A tryptophan on a helix of the target, a PilT domain-containing protein from Gammaproteobacteria, lies amid the largely nonpolar surface that a designed nanobody covers.

Target sequence: MYLLDTNVISELRKSGTNRLDQNVRRWAESVSAEHLYLSVITMAELEMGVLSLERRDPQQAMPLRIWLNQVVKTHFQGRILDITQNVASHYAQINVPNRVAVMDGLIAATAMANNLVVVTRNTADFPTVRAINPFEFE

Starting nanobody: QVQLQESGGGLVQAGGSLRLSCKASGINSRFLLSTWYRQAPGKERELVALINLAGGTETVDSVKGRFTISRDNVQNTVYLEMNNLKPEDTAVYYCNAYPERTFLGYWGQGTQVTVSS

A model of the two together, with the target as the first chain:
């Protein structure tokens, strides 16, 4: 069971092009899509990216908005995890004695509360949880 | 390997009709989203129509009422019915699809539609 961070789901959007990292493609093909989860934090980051592009270039943003609303939200229905009281408790533990970046800490705490493996390009940002890097998948 | 293959393009006179097909192979899955795009020479690729998992459809204003997207889940094929074709519809038409099972998007190679006069 896997919790995808923003850098991984953003890379997966490149599928169907020659620009998708081949290791990430092989990893994504090796797992069942129903075992993939997102945090509401990741959803917020994706929405911010779409809103920013919509301000600059609404026409170019249309495929990204469709992808977020039709692919991501439909696929992950029931698997987008909230910041609960239990997640907040894990978050507090992660930040004592040493603080971490807020968004990374909330993603890590979500993974701890739900017994998930974080999937990220930056495993060093998640020292308190199991994390794998699909860009290094073999 | 998952592959999408478009077919049904060709040369047609203005006012004519074509039916494009996009057949998926290499996967046994429903699709969360299937989309037709087109790219005219010297222009960027643009959205034409989409159909989602629930069967909801959308079409862009420039083709609304003339183009209809549909799907055959048994054959894993998405269609674009194009009626009352105009010279400005001339483009390479591409299908794009996201299967339910893999959370990966795939593109076809494209099919040329040319509308004369």
């Amino acid at each position: 069971m896997y919790l995808l961070d923003t850098n991984v789901i953003s890379e997966l959007r490149k599928s169907g092009t020659n620009r998708l990292d081949q290791n990430v493609r092989r990893w994504a093909e090796s797992v069942s899509a129903e075992h993939l989860y997102l945090s509401v934090i990741t959803m917020a980051e994706l929405e911010m990216g779409v809103l920013s592009l919509e301000r600059r270039d609404p026409q170019q943003a249309m495929p990204l908005r469709i992808w977020l609303n039709q692919v991501v939200k439909t696929h992950f229905q029931g698997r987008i995890l909230d910041i609960t009281q239990n997640v907040a408790s894990h978050y507090a533990q992660i930040n004592v004695p040493n603080r971490v970046a807020v968004m990374d800490g909330l993603i890590a705490a979500t993974a701890m509360a739900n017994n998930l493996v974080v999937v990220t390009r930056n495993t060093a940002d998640f020292p308190t949880v199991r994390a794998i890097n699909p860009f290094e998948f073999e | 390997q998952v592959q999408l293959q478009e077919s049904g393009g060709g040369l047609v006179q203005a006012g004519g009709s074509l039916r494009l097909s996009c057949k998926a192979s290499g996967i046994n899955s429903r699709f969360l989203l299937s989309t037709w795009y087109r790219q005219a020479p010297g222009k960027e690729r643009e959205l034409v129509a989409l159909i989602n998992l629930a069967g909801g459809t959308e079409t862009v204003d420039s083709v609304k009422g003339r183009f209809t997207i549909s799907r055959d889940n048994v054959q894993n094929t998405v269609y674009l019915e194009m009626n009352n074709l105009k010279p400005e519809d001339t483009a390479v038409y591409y299908c794009n699809a996201y299967p339910e099972r893999t959370f990966l998007g795939y593109w076809g190679q494209g099919t040329q539609v040319t509308v004369s006069s």

Numbering runs sequentially along each chain, with no antibody scheme. The tryptophan is target Trp67, and the nanobody's CDR3 loop lies across it and the neighboring Leu12, Val71 and His75. CDR1, CDR2 and part of the framework meet the target's helical stretch from Met62 to His75. Each round mutates the baseline, the best nanobody so far. Every structure here, and every gain, loss or tie, is a computed estimate rather than a measurement.

## Round 1: Leu33Val

Leu33, in CDR1, rests against target Gln70 and Val71. Predicted binding after Leu33Val is reduced, and the baseline stays. Valine only grazes those two residues, probably because it is a carbon too short to span the gap.

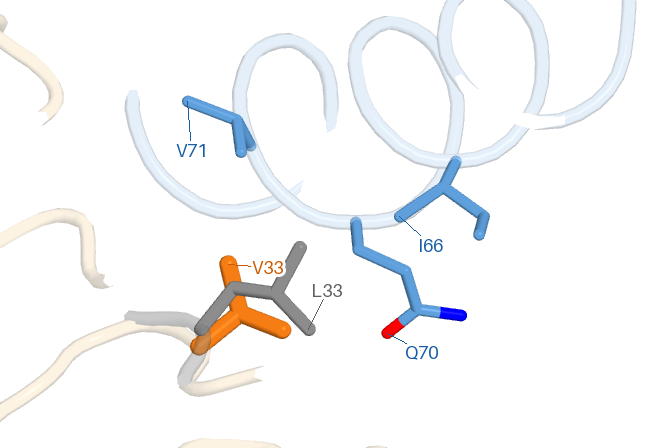
Leu33Val near target Ile66, Gln70 and Val71, with the old side chain gray, the new one orange and target residues blue. In every panel, a dashed line is a polar contact in that particular model; a bond that most other predictions lack is treated as absent in the text.

## Round 2: Tyr98Trp

Tyr98, in CDR3, lies against target Trp67 and Val71. The predicted affinity conferred by Tyr98Trp exceeds that of the baseline, so the mutation is carried forward. Tryptophan keeps both partners and extends to target Arg13 and Ser15. Its larger ring system seems to bridge the Trp67 helix and this second stretch of the target.

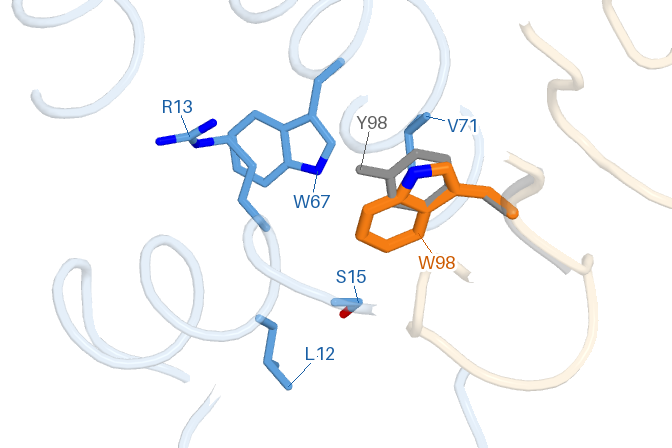
Tyr98Trp with target Leu12, Arg13, Ser15, Trp67 and Val71.

## Round 3: Phe103Val

Phe103, in CDR3, sits in a hydrophobic pocket formed by target Ile9, Leu12, Trp67, Val71, His75 and Phe76. Phe103Val is predicted to bind about on par with the baseline, which stays. Valine touches target Leu12, Leu36 and His75, and the backbone hydrogen bond from nanobody Arg101 to target Ala33 disappears. The contacts do not explain why so much lost packing costs so little.

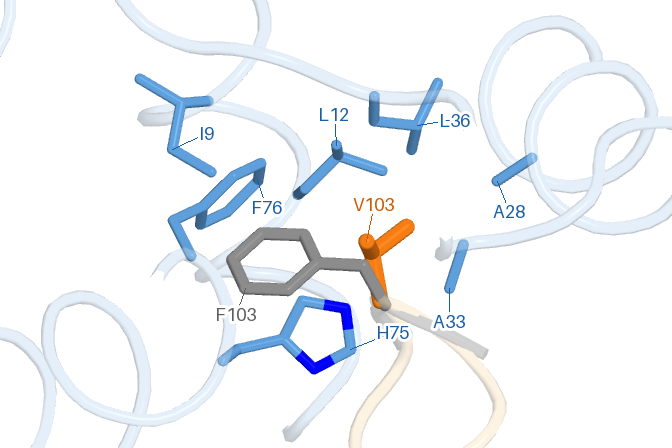
Phe103Val with target Ile9, Leu12, Leu36, His75 and Phe76.

## Round 4: Phe103Tyr

This mutation adds a hydroxyl to the ring in that same pocket. Predicted binding after Phe103Tyr is sharply reduced, and phenylalanine stays. Tyrosine leaves target Ile9, Trp67, Val71 and Phe76, shifting toward Ala33 and Leu36 and hydrogen bonding to the Ala28 backbone. Contacts elsewhere rearrange, and nanobody Arg101 loses its backbone bond. The pocket may have no room or polar partner for the hydroxyl, forcing the ring aside.

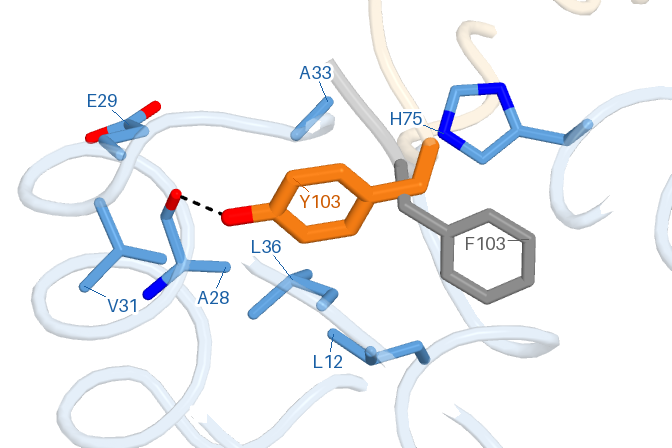
Phe103Tyr with target Leu12, Ala28, Ala33, Leu36 and His75.

## Round 5: Leu50Ile

Leu50, in CDR2, touches target Ile66. The computed affinity with Leu50Ile roughly equals that of the baseline, which is kept. Isoleucine still meets target Ile66, although nanobody Leu47 no longer does. Moving a branch on a side chain of the same size apparently changes little.

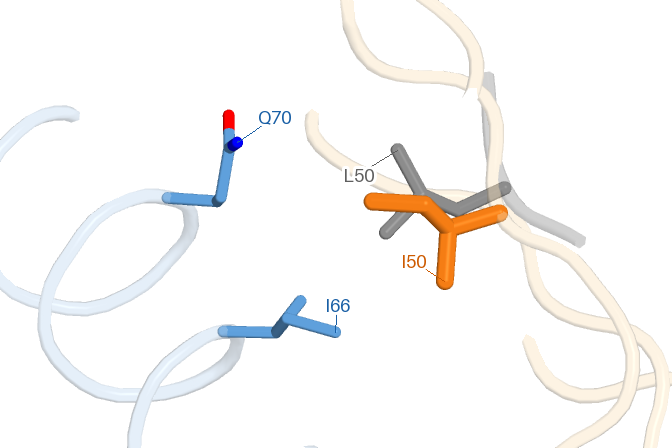
Leu50Ile with target Ile66 and Gln70.

## Round 6: Trp98Glu

Trp98 spans target Arg13, Ser15, Trp67 and Val71. The Trp98Glu variant is expected to bind far more loosely than the baseline and is dropped. Glutamate retains only target Val71 and makes no salt bridge with Arg13, while nanobody Arg101 loses its backbone bond. A charge probably sits poorly on this nonpolar surface, and much of the ring's coverage is gone.

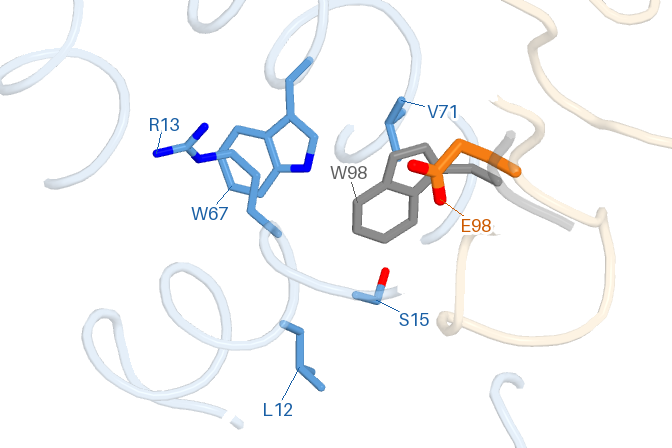
Trp98Glu with target Arg13, Ser15, Trp67 and Val71.

## Round 7: Phe103Trp

Here a larger ring replaces the phenylalanine that reaches target Ile9, Leu12 and Trp67. Predicted binding after Phe103Trp falls steeply, so the baseline stands. Tryptophan loses those residues and Val71, lying instead against target Ala33, Leu36, His75 and Phe76. Nanobody Trp98, Arg101 and Leu104 also lose contacts. The ring is probably too bulky for the pocket and displaces the surrounding loop.

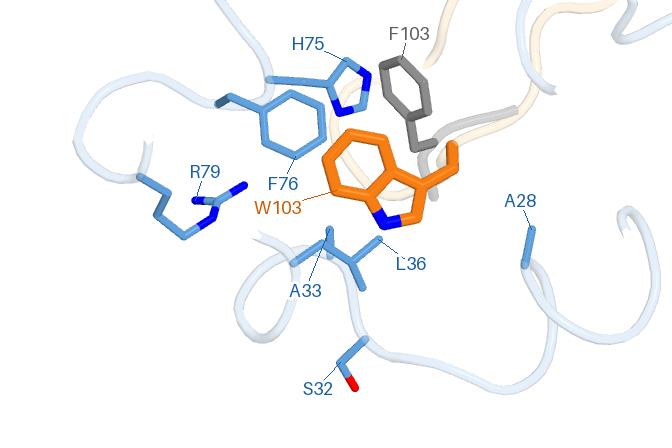
Phe103Trp with target Ala33, Leu36, His75 and Phe76.

## Round 8: Phe103Leu

The pocket phenylalanine, lying between target Leu12 and His75, now becomes leucine. The predicted affinity conferred by Phe103Leu is about equal to the baseline's, and phenylalanine is retained. Leucine contacts target Leu12, Leu36, His75 and Phe76. Nanobody Arg101 again loses its backbone bond, so that loss alone is unlikely to explain the tyrosine and tryptophan results. The pocket seems to accept nonpolar side chains up to the size of phenylalanine.

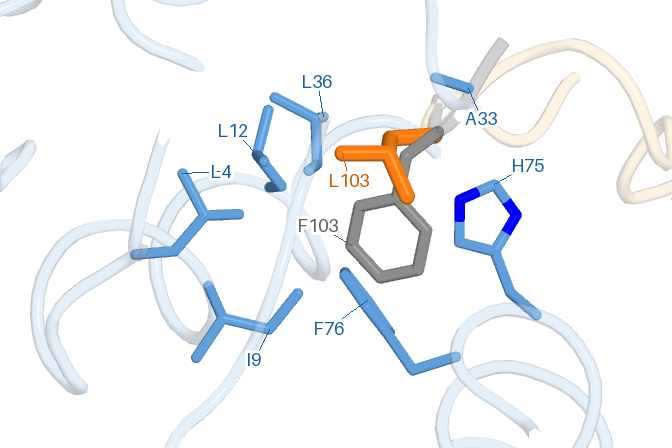
Phe103Leu with target Ile9, Leu12, Leu36, His75 and Phe76.

## Round 9: Leu50Trp

Leu50 has target Ile66 as its only packing partner. Leu50Trp is predicted to bind more tightly than the baseline and joins Tyr98Trp. The ring covers both Ile66 and Gln70, a helical turn apart on the target. In CDR1, Leu32 gains target Val71 and Leu33 gains Ile66. Extra surface, which isoleucine could not supply, likely closes a gap along the helix.

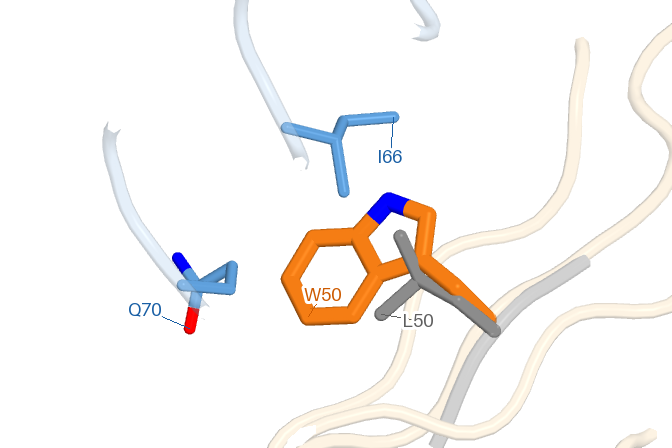
Leu50Trp with target Ile66 and Gln70.

## Round 10: Gly105Gln

Gly105, in CDR3, hydrogen bonds through its backbone to target Ser15. Predicted binding after Gly105Gln is reduced, and glycine stays. Glutamine keeps that bond, leans on Ser15 and bonds to the target backbone at Arg13 and Ser15, while its own backbone pairs with target Gly16. These contacts do not explain the decline; perhaps the close approach needs glycine's flexibility.

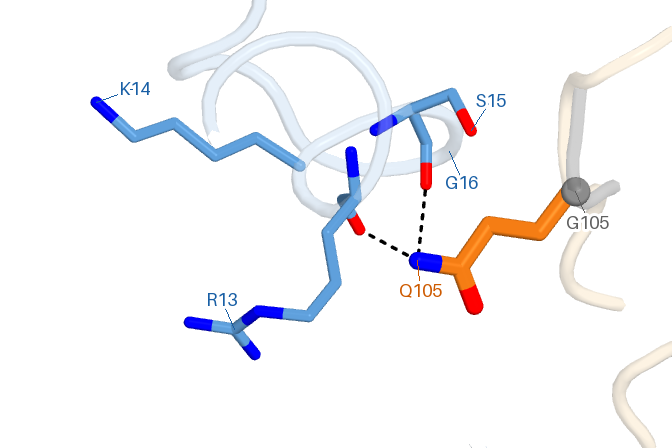
Gly105Gln with target Arg13, Lys14, Ser15 and Gly16.

## Round 11: Trp98Leu

Leucine replaces the ring that links target Arg13 and Ser15 with Trp67 and Val71. The variant is predicted to be a much looser binder than the baseline and is set aside. Leucine reaches only target Val71, and nanobody Phe103 loses Trp67 and Val71. New contacts from nanobody Leu32, Val60 and Thr102 apparently fail to compensate. Hydrophobicity alone seems insufficient here without a broad ring.

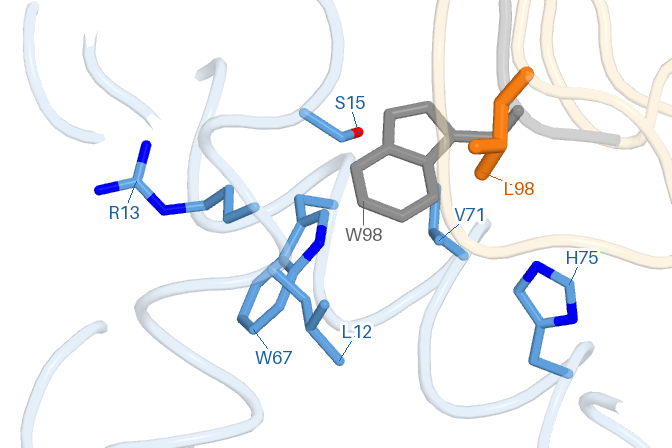
Trp98Leu with target Arg13, Ser15, Trp67, Val71 and His75.

## Round 12: Leu32Met

Leu32, in CDR1, sits against target Val71 and His75. The modelled affinity with Leu32Met roughly matches that of the baseline, which stays. Methionine keeps target His75 and trades Val71 for Thr74, plausibly an even exchange of nonpolar contact.

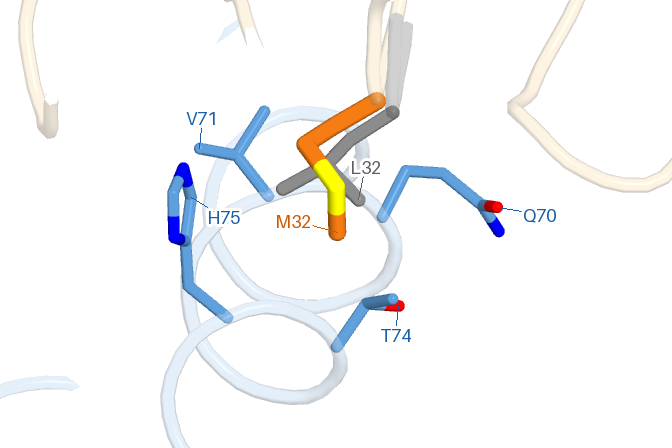
Leu32Met with target Val71, Thr74 and His75.

## Round 13: Arg101Leu

Arg101, in CDR3, forms a hydrogen bond with target Ala33, backbone to backbone. Predicted binding after Arg101Leu is essentially unchanged, and arginine is kept. Leucine makes only glancing contact with target Ala33, suggesting that neither the bond nor the positive charge contributes much.

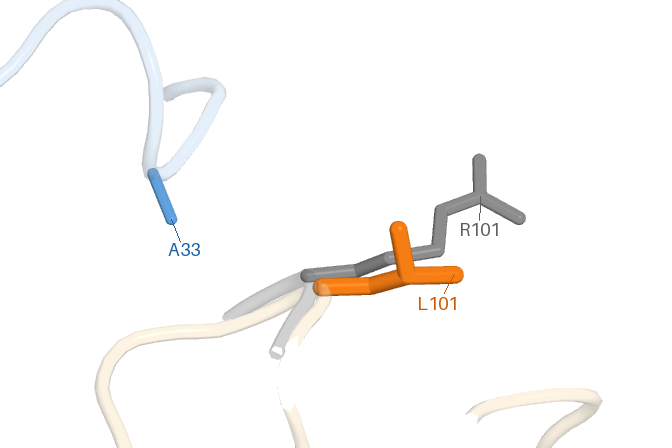
Arg101Leu with target Ala33.

## Round 14: Arg101Asn

The same arginine, whose backbone pairs with target Ala33, becomes a small polar residue. Arg101Asn is expected to bind about as tightly as the baseline, which is unchanged. Asparagine also just brushes target Ala33. With charged, nonpolar and polar residues faring alike, this side chain probably does little at the interface.

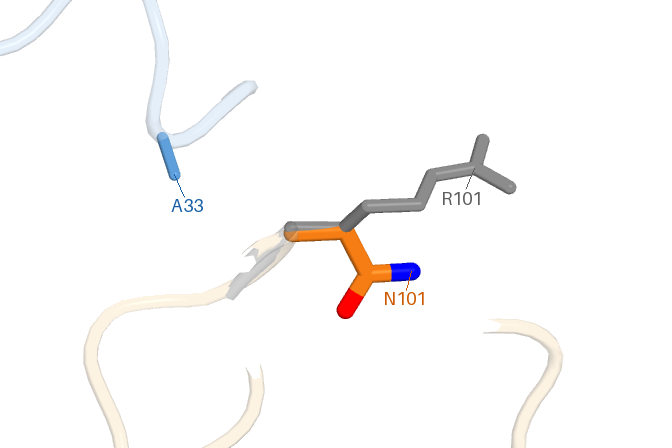
Arg101Asn with target Ala33.

## Round 15: Thr102Leu

Thr102, in CDR3, only skims target Ala28 and Ala33. The predicted affinity conferred by Thr102Leu exceeds that of the baseline, and it is carried forward with both tryptophans. Leucine settles against target Glu29, while nanobody Leu32 loses Val71. The longer side chain probably reaches the nonpolar stem of the glutamate, burying surface that threonine left open.

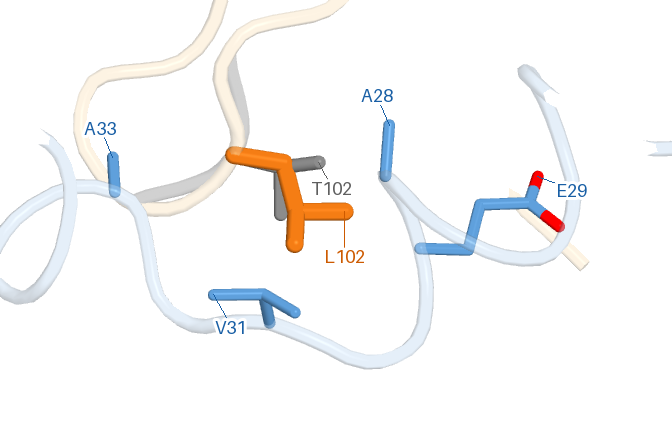
Thr102Leu with target Ala28, Glu29, Val31 and Ala33.

## Round 16: Gly105Arg

The backbone of Gly105 currently bonds to target Ser15 and Gly16. Predicted binding after Gly105Arg is reduced, so glycine remains. Arginine keeps those bonds and, like glutamine, rests on target Ser15 and bonds to the backbone of Arg13 and Ser15. Nanobody Phe103 loses target Trp67. In both variants, fitting in a long side chain may cost more than its hydrogen bonds return.

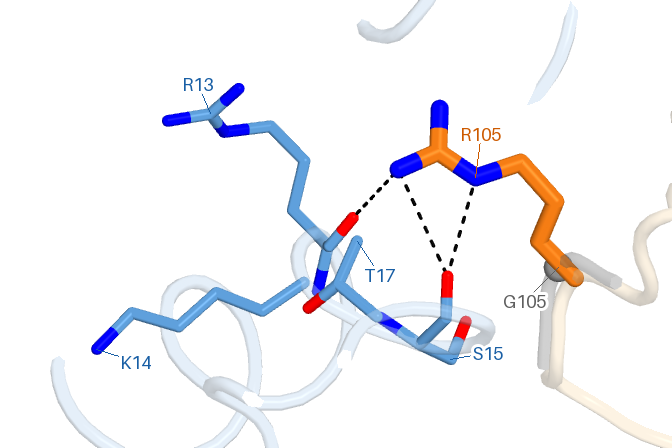
Gly105Arg with target Arg13, Lys14, Ser15 and Thr17.

## Round 17: Glu100Gln

Glu100, in CDR3, uses its backbone to hydrogen bond with target His75. Glu100Gln is predicted to be on par with the baseline, which is retained. Glutamine lacks the bond and has only faint contact with target Ala33 and His75. Neither the bond nor the negative charge appears important.

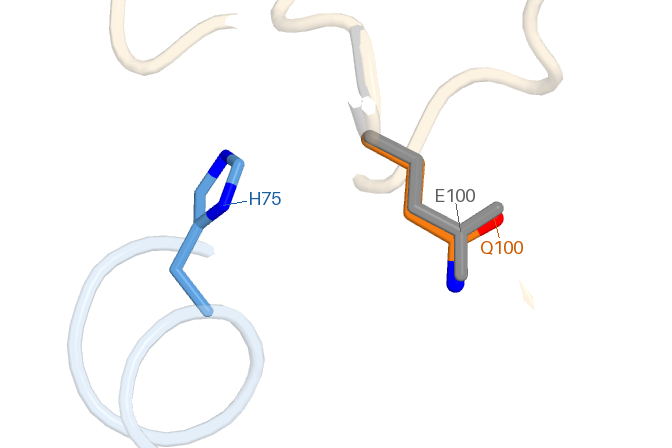
Glu100Gln with target His75.

## Round 18: Trp98Thr

A small polar residue replaces the tryptophan covering target Arg13, Ser15, Trp67 and Val71. The predicted affinity conferred by Trp98Thr trails far behind the baseline's, and tryptophan stays. Like glutamate and leucine, threonine touches only target Val71. Such different chemistries sharing one result point to the missing ring as the likely cause.

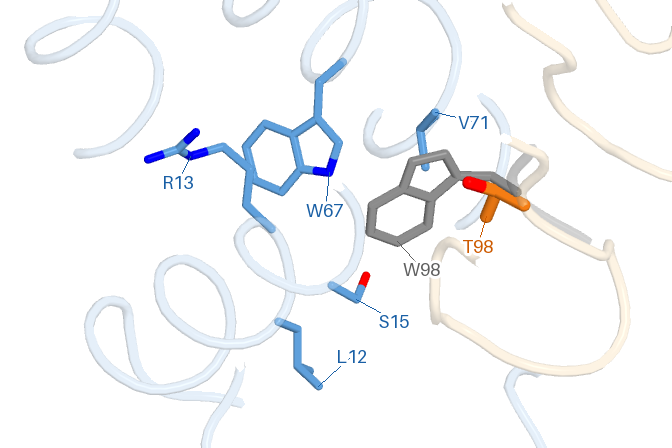
Trp98Thr with target Arg13, Ser15, Trp67 and Val71.

## The resulting design

The best design is Leu50Trp/Tyr98Trp/Thr102Leu. It is predicted to bind far better than the starting nanobody, and its modelled interface is a confident one.

Final nanobody: QVQLQESGGGLVQAGGSLRLSCKASGINSRFLLSTWYRQAPGKERELVAWINLAGGTETVDSVKGRFTISRDNVQNTVYLEMNNLKPEDTAVYYCNAWPERLFLGYWGQGTQVTVSS

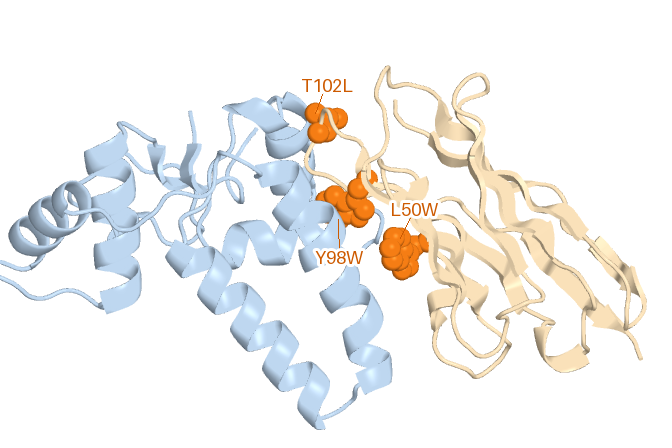
The final complex, with the target pale blue, the nanobody pale orange and side chains that differ from the start as orange spheres.

## What this target wants

The predictions favor broad nonpolar coverage of the target's helices. Nanobody position 98 is especially sensitive: tryptophan bridges target Trp67 and Val71 to Arg13 and Ser15, tyrosine does less well, and the nonaromatic residues tried fare far worse than tryptophan. They also favor tryptophan at position 50, across target Ile66 and Gln70, and leucine at 102, against Glu29. Position 33 needs leucine's reach to target Gln70 and Val71.

The pocket around target Leu12, His75 and Phe76 accepts phenylalanine, leucine or valine at nanobody position 103, while positions 32, 100 and 101 tolerate the substitutions tried. The predictions argue against tyrosine or tryptophan at 103, a shorter side chain at 33, and a long polar side chain in place of Gly105, even one that adds hydrogen bonds.